Engineer: A tryptophan sits on a strand of the target, a putative quinol monooxygenase from Marinomonas, amid aromatic and acidic side chains. A 66-residue minibinder is modelled against that patch.

The target is: MFAAKEVFKERDIEIGSGSDGTASAGLPSQFDKGYFITAELRITDPNRVEETKARFKELCAITREEAGCTLFELHEFEEEPTKLMLWERFDSEEAFHFHHNAPYTIALKDKGLTEIVSIHQSDMV

The starting binder is: MTLEEALNEVEKDPNEKYRKLAKEVKKLLSEFSEEDKKEILFYLKQGKYAKEITRRKIRELIKKLQ

Predicted complex (target, then binder):
Amino acid sequence: MFAAKEVFKERDIEIGSGSDGTASAGLPSQFDKGYFITAELRITDPNRVEETKARFKELCAITREEAGCTLFELHEFEEEPTKLMLWERFDSEEAFHFHHNAPYTIALKDKGLTEIVSIHQSDMV
Amino acid sequence: MTLEEALNEVEKDPNEKYRKLAKEVKKLLSEFSEEDKKEILFYLKQGKYAKEITRRKIRELIKKLQ
Repeated sequence: MFAAKEVFKERDIEIGSGSDGTASAGLPSQFDKGYFITAELRITDPNRVEETKARFKELCAITREEAGCTLFELHEFEEEPTKLMLWERFDSEEAFHFHHNAPYTIALKDKGLTEIVSIHQSDMV
Repeated sequence: MTLEEALNEVEKDPNEKYRKLAKEVKKLLSEFSEEDKKEILFYLKQGKYAKEITRRKIRELIKKLQ
């Protein structure tokens, strides 16, 4: 629990310690085959749109620090202010479950700020 | 599905802005890196759920070429 507070102290926490070009040329990119999730969410309270977006952006920042996460982006829609979409890539189903069971993920879900409209899982190939 | 196959399918889409985007990407194909092409393919596959987001992301890539 207290370790999460230490992580939140930094604005940008980078995962890729091997990004200096020393990594093998065969390392997967965030767009290679993986465990992809596309989730459409609806913000449940139109008076809390900006708060909800901010909290999900915080989740994105935290989630990108997970060793098995290579993509976690929140997308907004111009004409549908309560509509959100998450694009996610994990290295494996196990990595996806790690995120899903993380205390910060559960804490955000428990706030009831969104409902899941749809979830789709695929490999990009 | 290859990038070319995905672009061909988008050219059949009823959305005119989406079709025009695919034609523009085809014209610029030799200018995109292999990593850019993977990124474009990912966005095109997401387009069945959110064409607005796909168009925006691909437009950003095209701008980087210029």

Analyst: That is target Trp87, which the binder meets with its third and fourth helices. Every structure and binding verdict here comes from computation, not experiment.

Engineer: What happens with binder Phe42 to Tyr?

Analyst: The calculation strongly disfavors it. Phe42, on helix 3, nestles among target Phe31, Phe36, Leu71, Trp87 and Met124. The mutant has no reliable placement, so perhaps the added hydroxyl suits this greasy pocket poorly in the starting design.

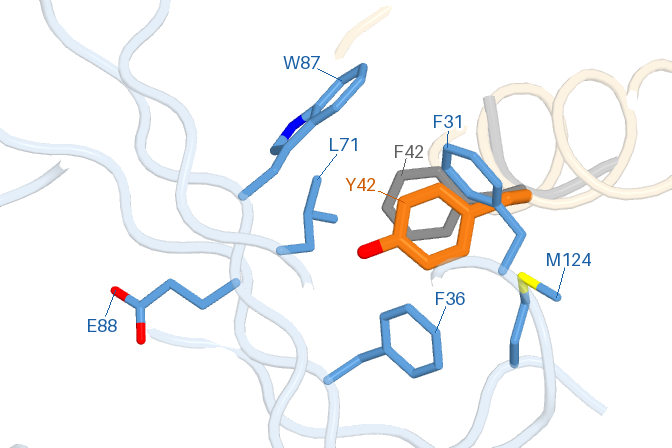
Phe42 to Tyr near target Phe31, Phe36, Leu71 and Trp87, with the old side chain gray, the new one orange and target residues blue. In every panel, a dashed line is a polar contact in that particular model; the discussion ignores those that don't recur across predictions.

Engineer: And Glu52 to Ala?

Analyst: The modelled interface deteriorates sharply. Glu52, on helix 4, rests on target Phe77 and hydrogen-bonds to the backbone of Glu78, despite their like charges. Alanine removes that repulsion but probably forfeits the useful contacts, and no dependable pose emerges.

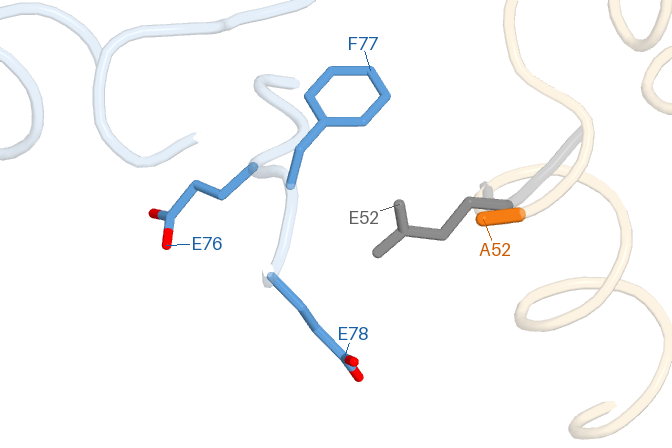
Glu52 to Ala beside target Phe77 and Glu78.

Engineer: How does Tyr49 to Leu fare?

Analyst: It is heavily disfavored. Tyr49, late in helix 3, covers target Thr38, Met85 and His120. Leucine leaves the docking uncertain, possibly because it lacks the broad ring and its polar tip.

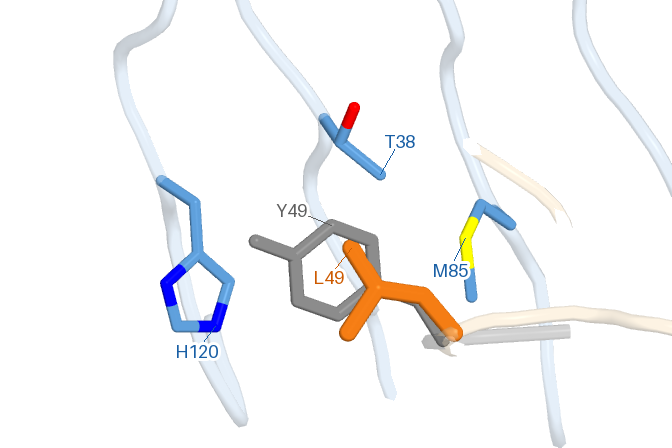
Tyr49 to Leu with target Thr38, Met85 and His120.

Engineer: What about Ala50 to Asp?

Analyst: The calculation disfavors it by a wide margin. Ala50, in the loop between helices 3 and 4, tucks against target Phe77 and Met85. A larger, charged group is probably unwelcome there, and the mutant finds no clear position.

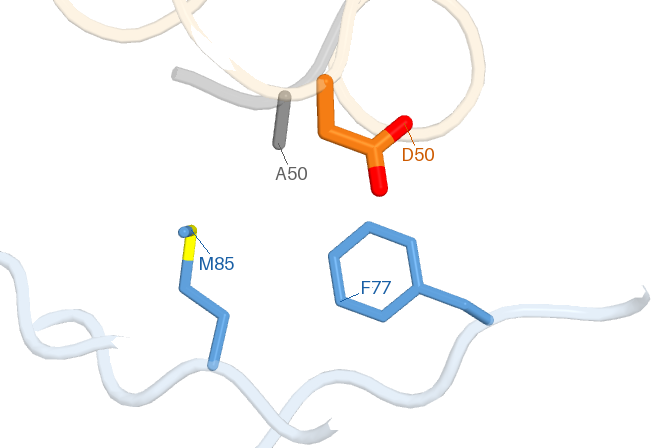
Ala50 to Asp against target Phe77 and Met85.

Engineer: Glu52 to Asn?

Analyst: The modelled interface deteriorates, and the pose is uncertain. Asparagine is neutral and can hydrogen-bond, but being one carbon shorter it may not reach both target Phe77 and the Glu78 backbone.

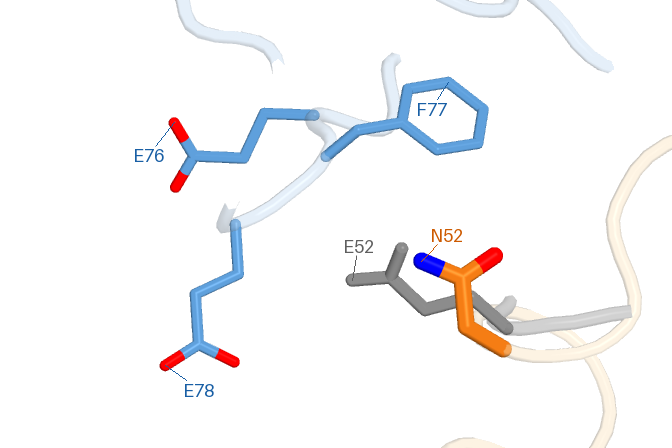
Glu52 to Asn near target Glu76, Phe77 and Glu78.

Engineer: Suppose Tyr43 to His, Ile53 to Leu and Arg56 to Gln come together.

Analyst: That mutant is strongly disfavored. Tyr43, on helix 3, lies against target Phe31 and Trp87. On helix 4, Ile53 fits among target His75, Phe77, Met85 and Trp87, while Arg56 hydrogen-bonds to the Glu76 backbone. With no trustworthy pose, no single substitution can be blamed.

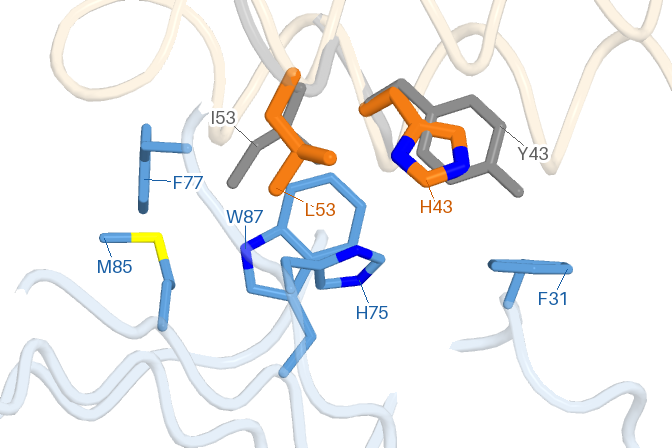
Ile53 to Leu and Tyr43 to His among target Phe31, His75, Phe77, Met85 and Trp87.

Engineer: And Tyr43 to Val with Gln46 to Arg and Ile53 to Thr?

Analyst: The modelled interface deteriorates greatly, leaving no settled pose. Gln46, on helix 3, hydrogen-bonds to target Thr38 and leans on Trp87. Arginine might crowd that spot, while valine and threonine offer less nonpolar surface, but these effects cannot be separated.

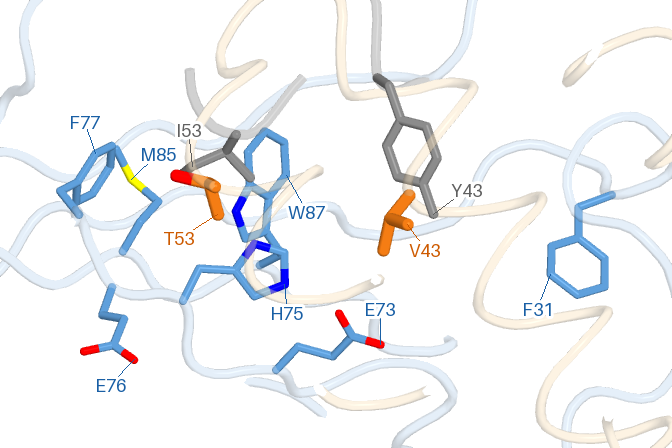
Ile53 to Thr and Tyr43 to Val near target Phe31, Phe77 and Trp87.

Engineer: What does Phe42 to Met do?

Analyst: It is disfavored, and its placement is unclear. Methionine is hydrophobic, but a flexible chain may be a poor replacement for a flat ring among target Phe31, Phe36 and Trp87.

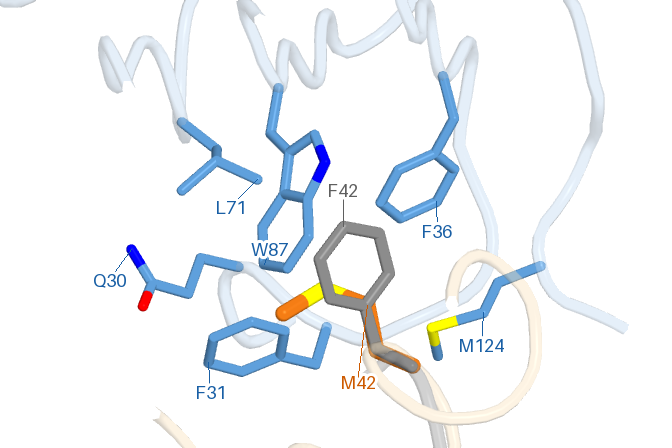
Phe42 to Met among target Phe31, Phe36, Leu71 and Trp87.

Engineer: Consider Glu35 to Met, Gln46 to Asn and Ile53 to Gln.

Analyst: The calculation strongly disfavors the set, with no convincing pose. Glu35, on helix 3, hydrogen-bonds to target Ser29, which methionine can hardly do. Asparagine shortens the reach toward target Thr38, and glutamine brings polarity to a largely nonpolar hollow. Any of these could matter.

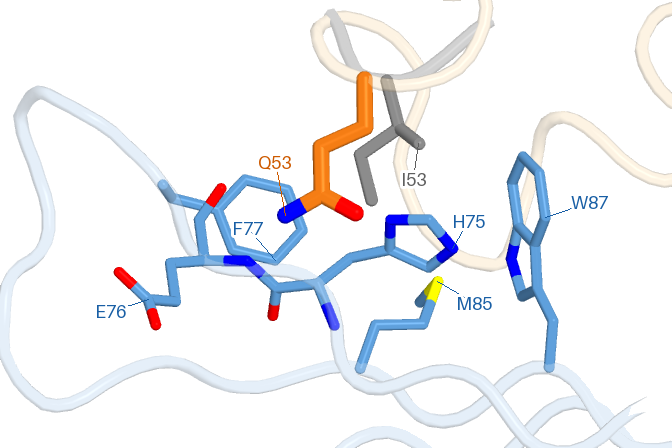
Ile53 to Gln beside target His75, Phe77, Met85 and Trp87.

Engineer: Phe42 to Ile?

Analyst: A steep deterioration of the modelled interface follows, and the docking is unresolved. Branched isoleucine presumably cannot fill the ring's space between target Phe31 and Trp87, so hydrophobicity alone seems insufficient.

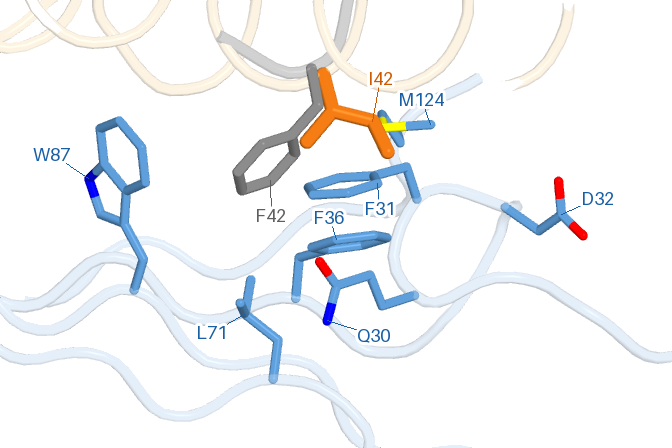
Phe42 to Ile near target Phe31, Phe36, Leu71 and Trp87.

Engineer: How about Arg56 to His?

Analyst: The calculation disfavors it and cannot place it reliably. Histidine is shorter and mostly neutral, so it may miss the target Glu76 backbone that arginine reaches.

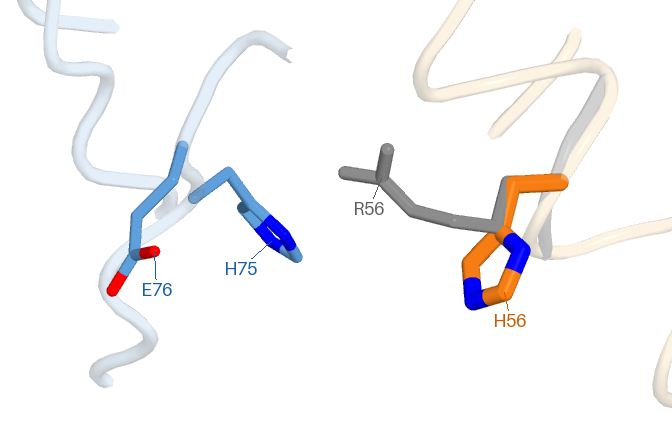
Arg56 to His next to target His75 and Glu76.

Engineer: And Glu52 to Gln?

Analyst: The modelled interface improves, making this the running best. Gln52 keeps the contact with target Phe77 and the hydrogen bond to the Glu78 backbone, and now also nestles against Glu78. Binder Gln46 gains packing on target Thr38 and a hydrogen bond to Trp87. Since alanine and asparagine also drop the charge, the benefit probably needs neutrality with glutamate's length.

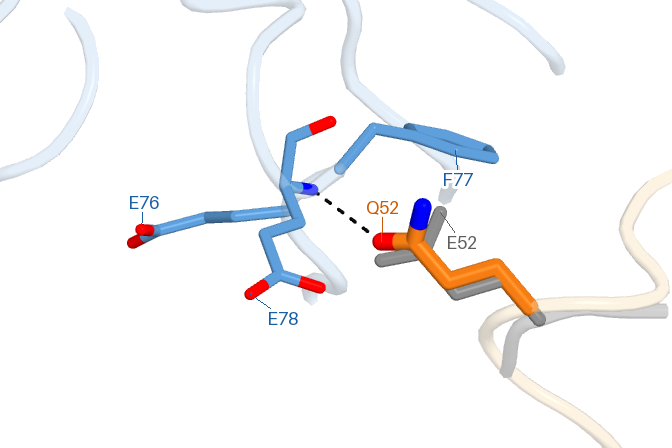
Glu52 to Gln alongside target Glu76, Phe77 and Glu78.

Engineer: With Gln52 in place, what about Glu39 to Met, Phe42 to Tyr and Lys45 to Met?

Analyst: This helix 3 trio is favored and becomes the running best. The pose shifts. Met39 keeps glutamate's contact with target Phe31 and adds Leu27, which binder Glu35 now touches too. Tyr42 holds target Phe31, Phe36, Leu71 and Trp87 but leaves Met124. Lys45 also lay on Met124, whereas Met45 has no consistent partner. Binder Lys38 loses its salt bridge to target Asp32, and binder Tyr43 leaves Phe31.

Tyrosine alone is disfavored in the starting design, so its fit apparently depends on context. No one substitution earns the credit.

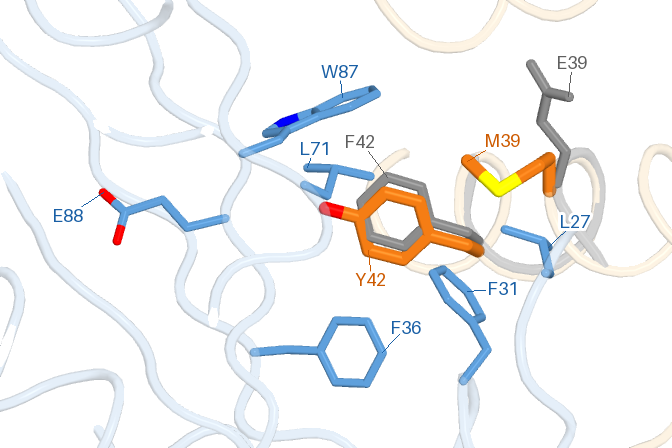
Phe42 to Tyr and Glu39 to Met with target Leu27, Phe31, Phe36, Leu71 and Trp87.

Engineer: From there, Met39 to Arg?

Analyst: The calculation favors it, and Arg39 joins the running best. The pose moves again. Arginine stays on target Phe31, while both it and binder Glu35 are now clear of Leu27. Those contacts don't explain the gain, though a positive charge may suit this acidic target.

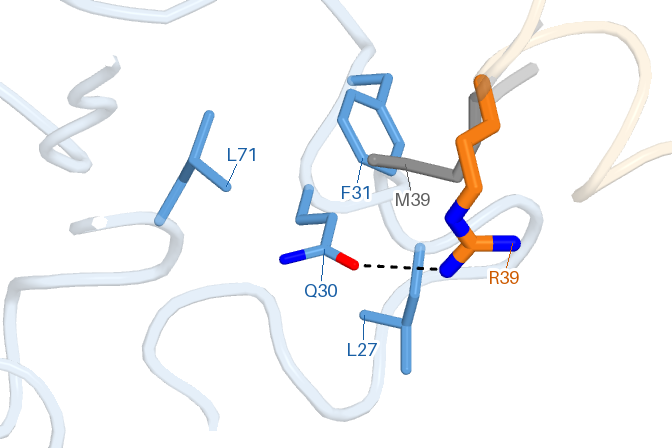
Met39 to Arg near target Leu27, Gln30 and Phe31.

Engineer: What of Lys57 to Arg?

Analyst: The modelled interface deteriorates severely. Lys57, on helix 4, forms a salt bridge with target Glu73 and lies along His75 and Trp87. Arginine keeps the charge yet yields no firm pose, perhaps because its wider head fits badly.

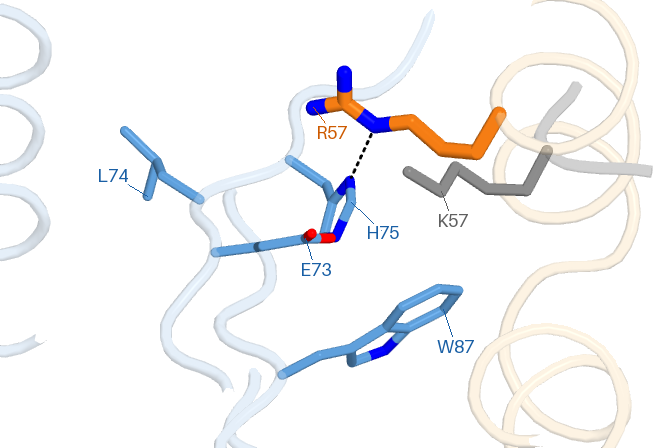
Lys57 to Arg by target Glu73, His75 and Trp87.

Engineer: Lys57 to Met?

Analyst: It is strongly disfavored, with the docking in doubt. Methionine resembles lysine's stem but cannot pair with target Glu73. Both charge and shape seem to count here.

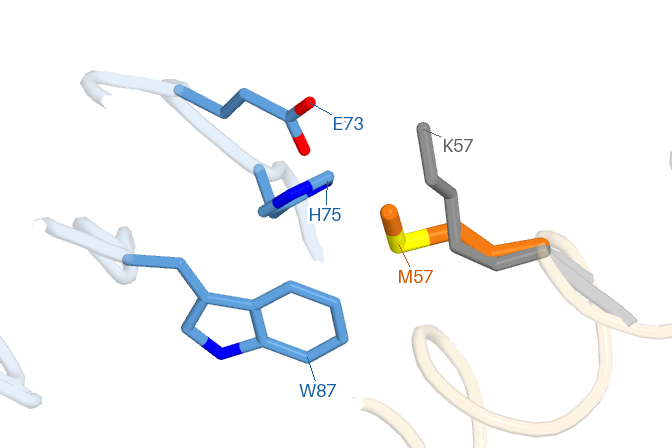
Lys57 to Met by target Glu73, His75 and Trp87.

Engineer: And Tyr42 to Arg?

Analyst: The calculation disfavors it heavily. In the running best, Tyr42 touches target Phe31, Phe36, Leu71, Trp87 and also Val125. Arginine gives no credible pose, plausibly because it trades a ring for a charge in nonpolar surroundings.

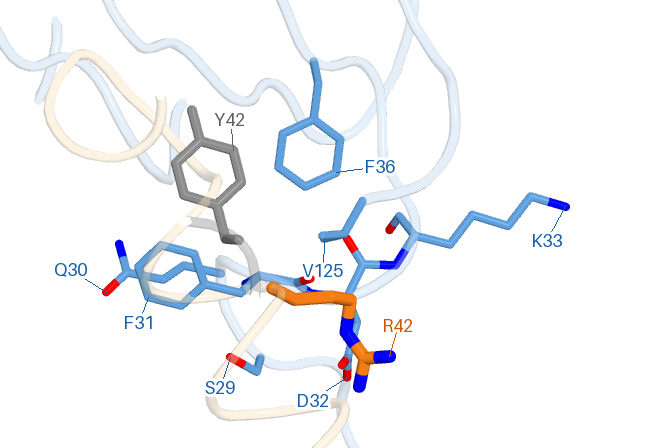
Tyr42 to Arg near target Phe31, Asp32, Phe36 and Val125.

Engineer: How does Ile53 to Val do?

Analyst: The modelled interface deteriorates. Valine still meets target His75, Phe77 and Trp87 but loses Met85, as do binder Tyr49 and Ala50. Isoleucine's extra carbon appears to hold that cluster together.

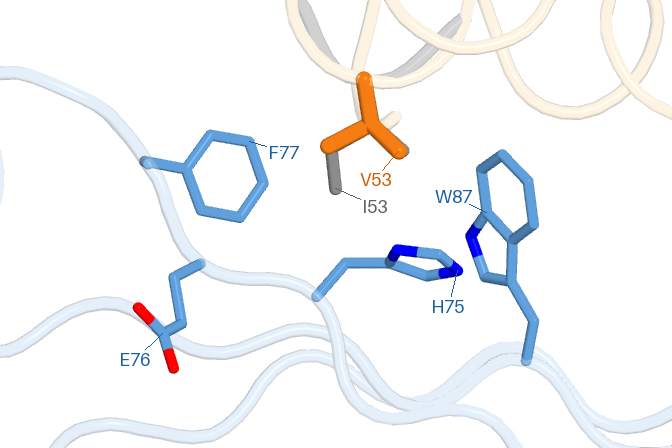
Ile53 to Val with target His75, Phe77 and Trp87.

Engineer: Tyr49 to Phe?

Analyst: It is disfavored by a large margin and cannot be placed with confidence. Only the hydroxyl goes, suggesting that it matters near target Thr38 and His120, although the modelled contacts show no hydrogen bond to explain why.

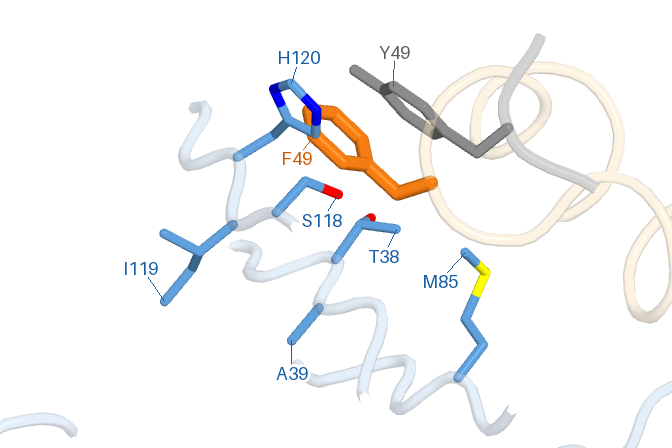
Tyr49 to Phe near target Thr38, Met85 and His120.

Engineer: Which design comes out on top?

Analyst: The one carrying Arg39, Tyr42, Met45 and Gln52, which the calculation strongly favors over the start. In its confidently modelled interface, binder Leu41 and Met45 touch target Val125, and binder Lys38 again pairs with Asp32.

Its sequence is: MTLEEALNEVEKDPNEKYRKLAKEVKKLLSEFSEEDKKRILYYLMQGKYAKQITRRKIRELIKKLQ

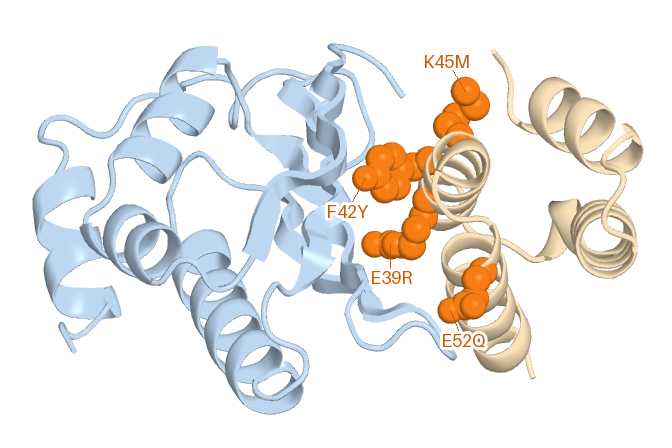
The final complex, with the target pale blue, the binder pale orange and side chains that differ from the start as orange spheres.

Engineer: So what does this target want from a binder?

Analyst: The predictions favor close packing around target Trp87 and Met85. That means an aromatic ring at binder position 42, with tyrosine supported only alongside the other retained substitutions, plus tyrosine at 49, small alanine at 50 and isoleucine at 53. Along the target's acidic edge, they favor neutral, full-length glutamine at 52, arginine at 56 and lysine at 57. Arginine is preferred over methionine at 39. Binder Tyr43 and Gln46 also touch Trp87, though neither is varied alone.

They argue against charge at 42 or 50, shorter side chains at 52, 53 or 56, and assuming that lookalikes, such as phenylalanine at 49 or arginine at 57, will preserve predicted binding.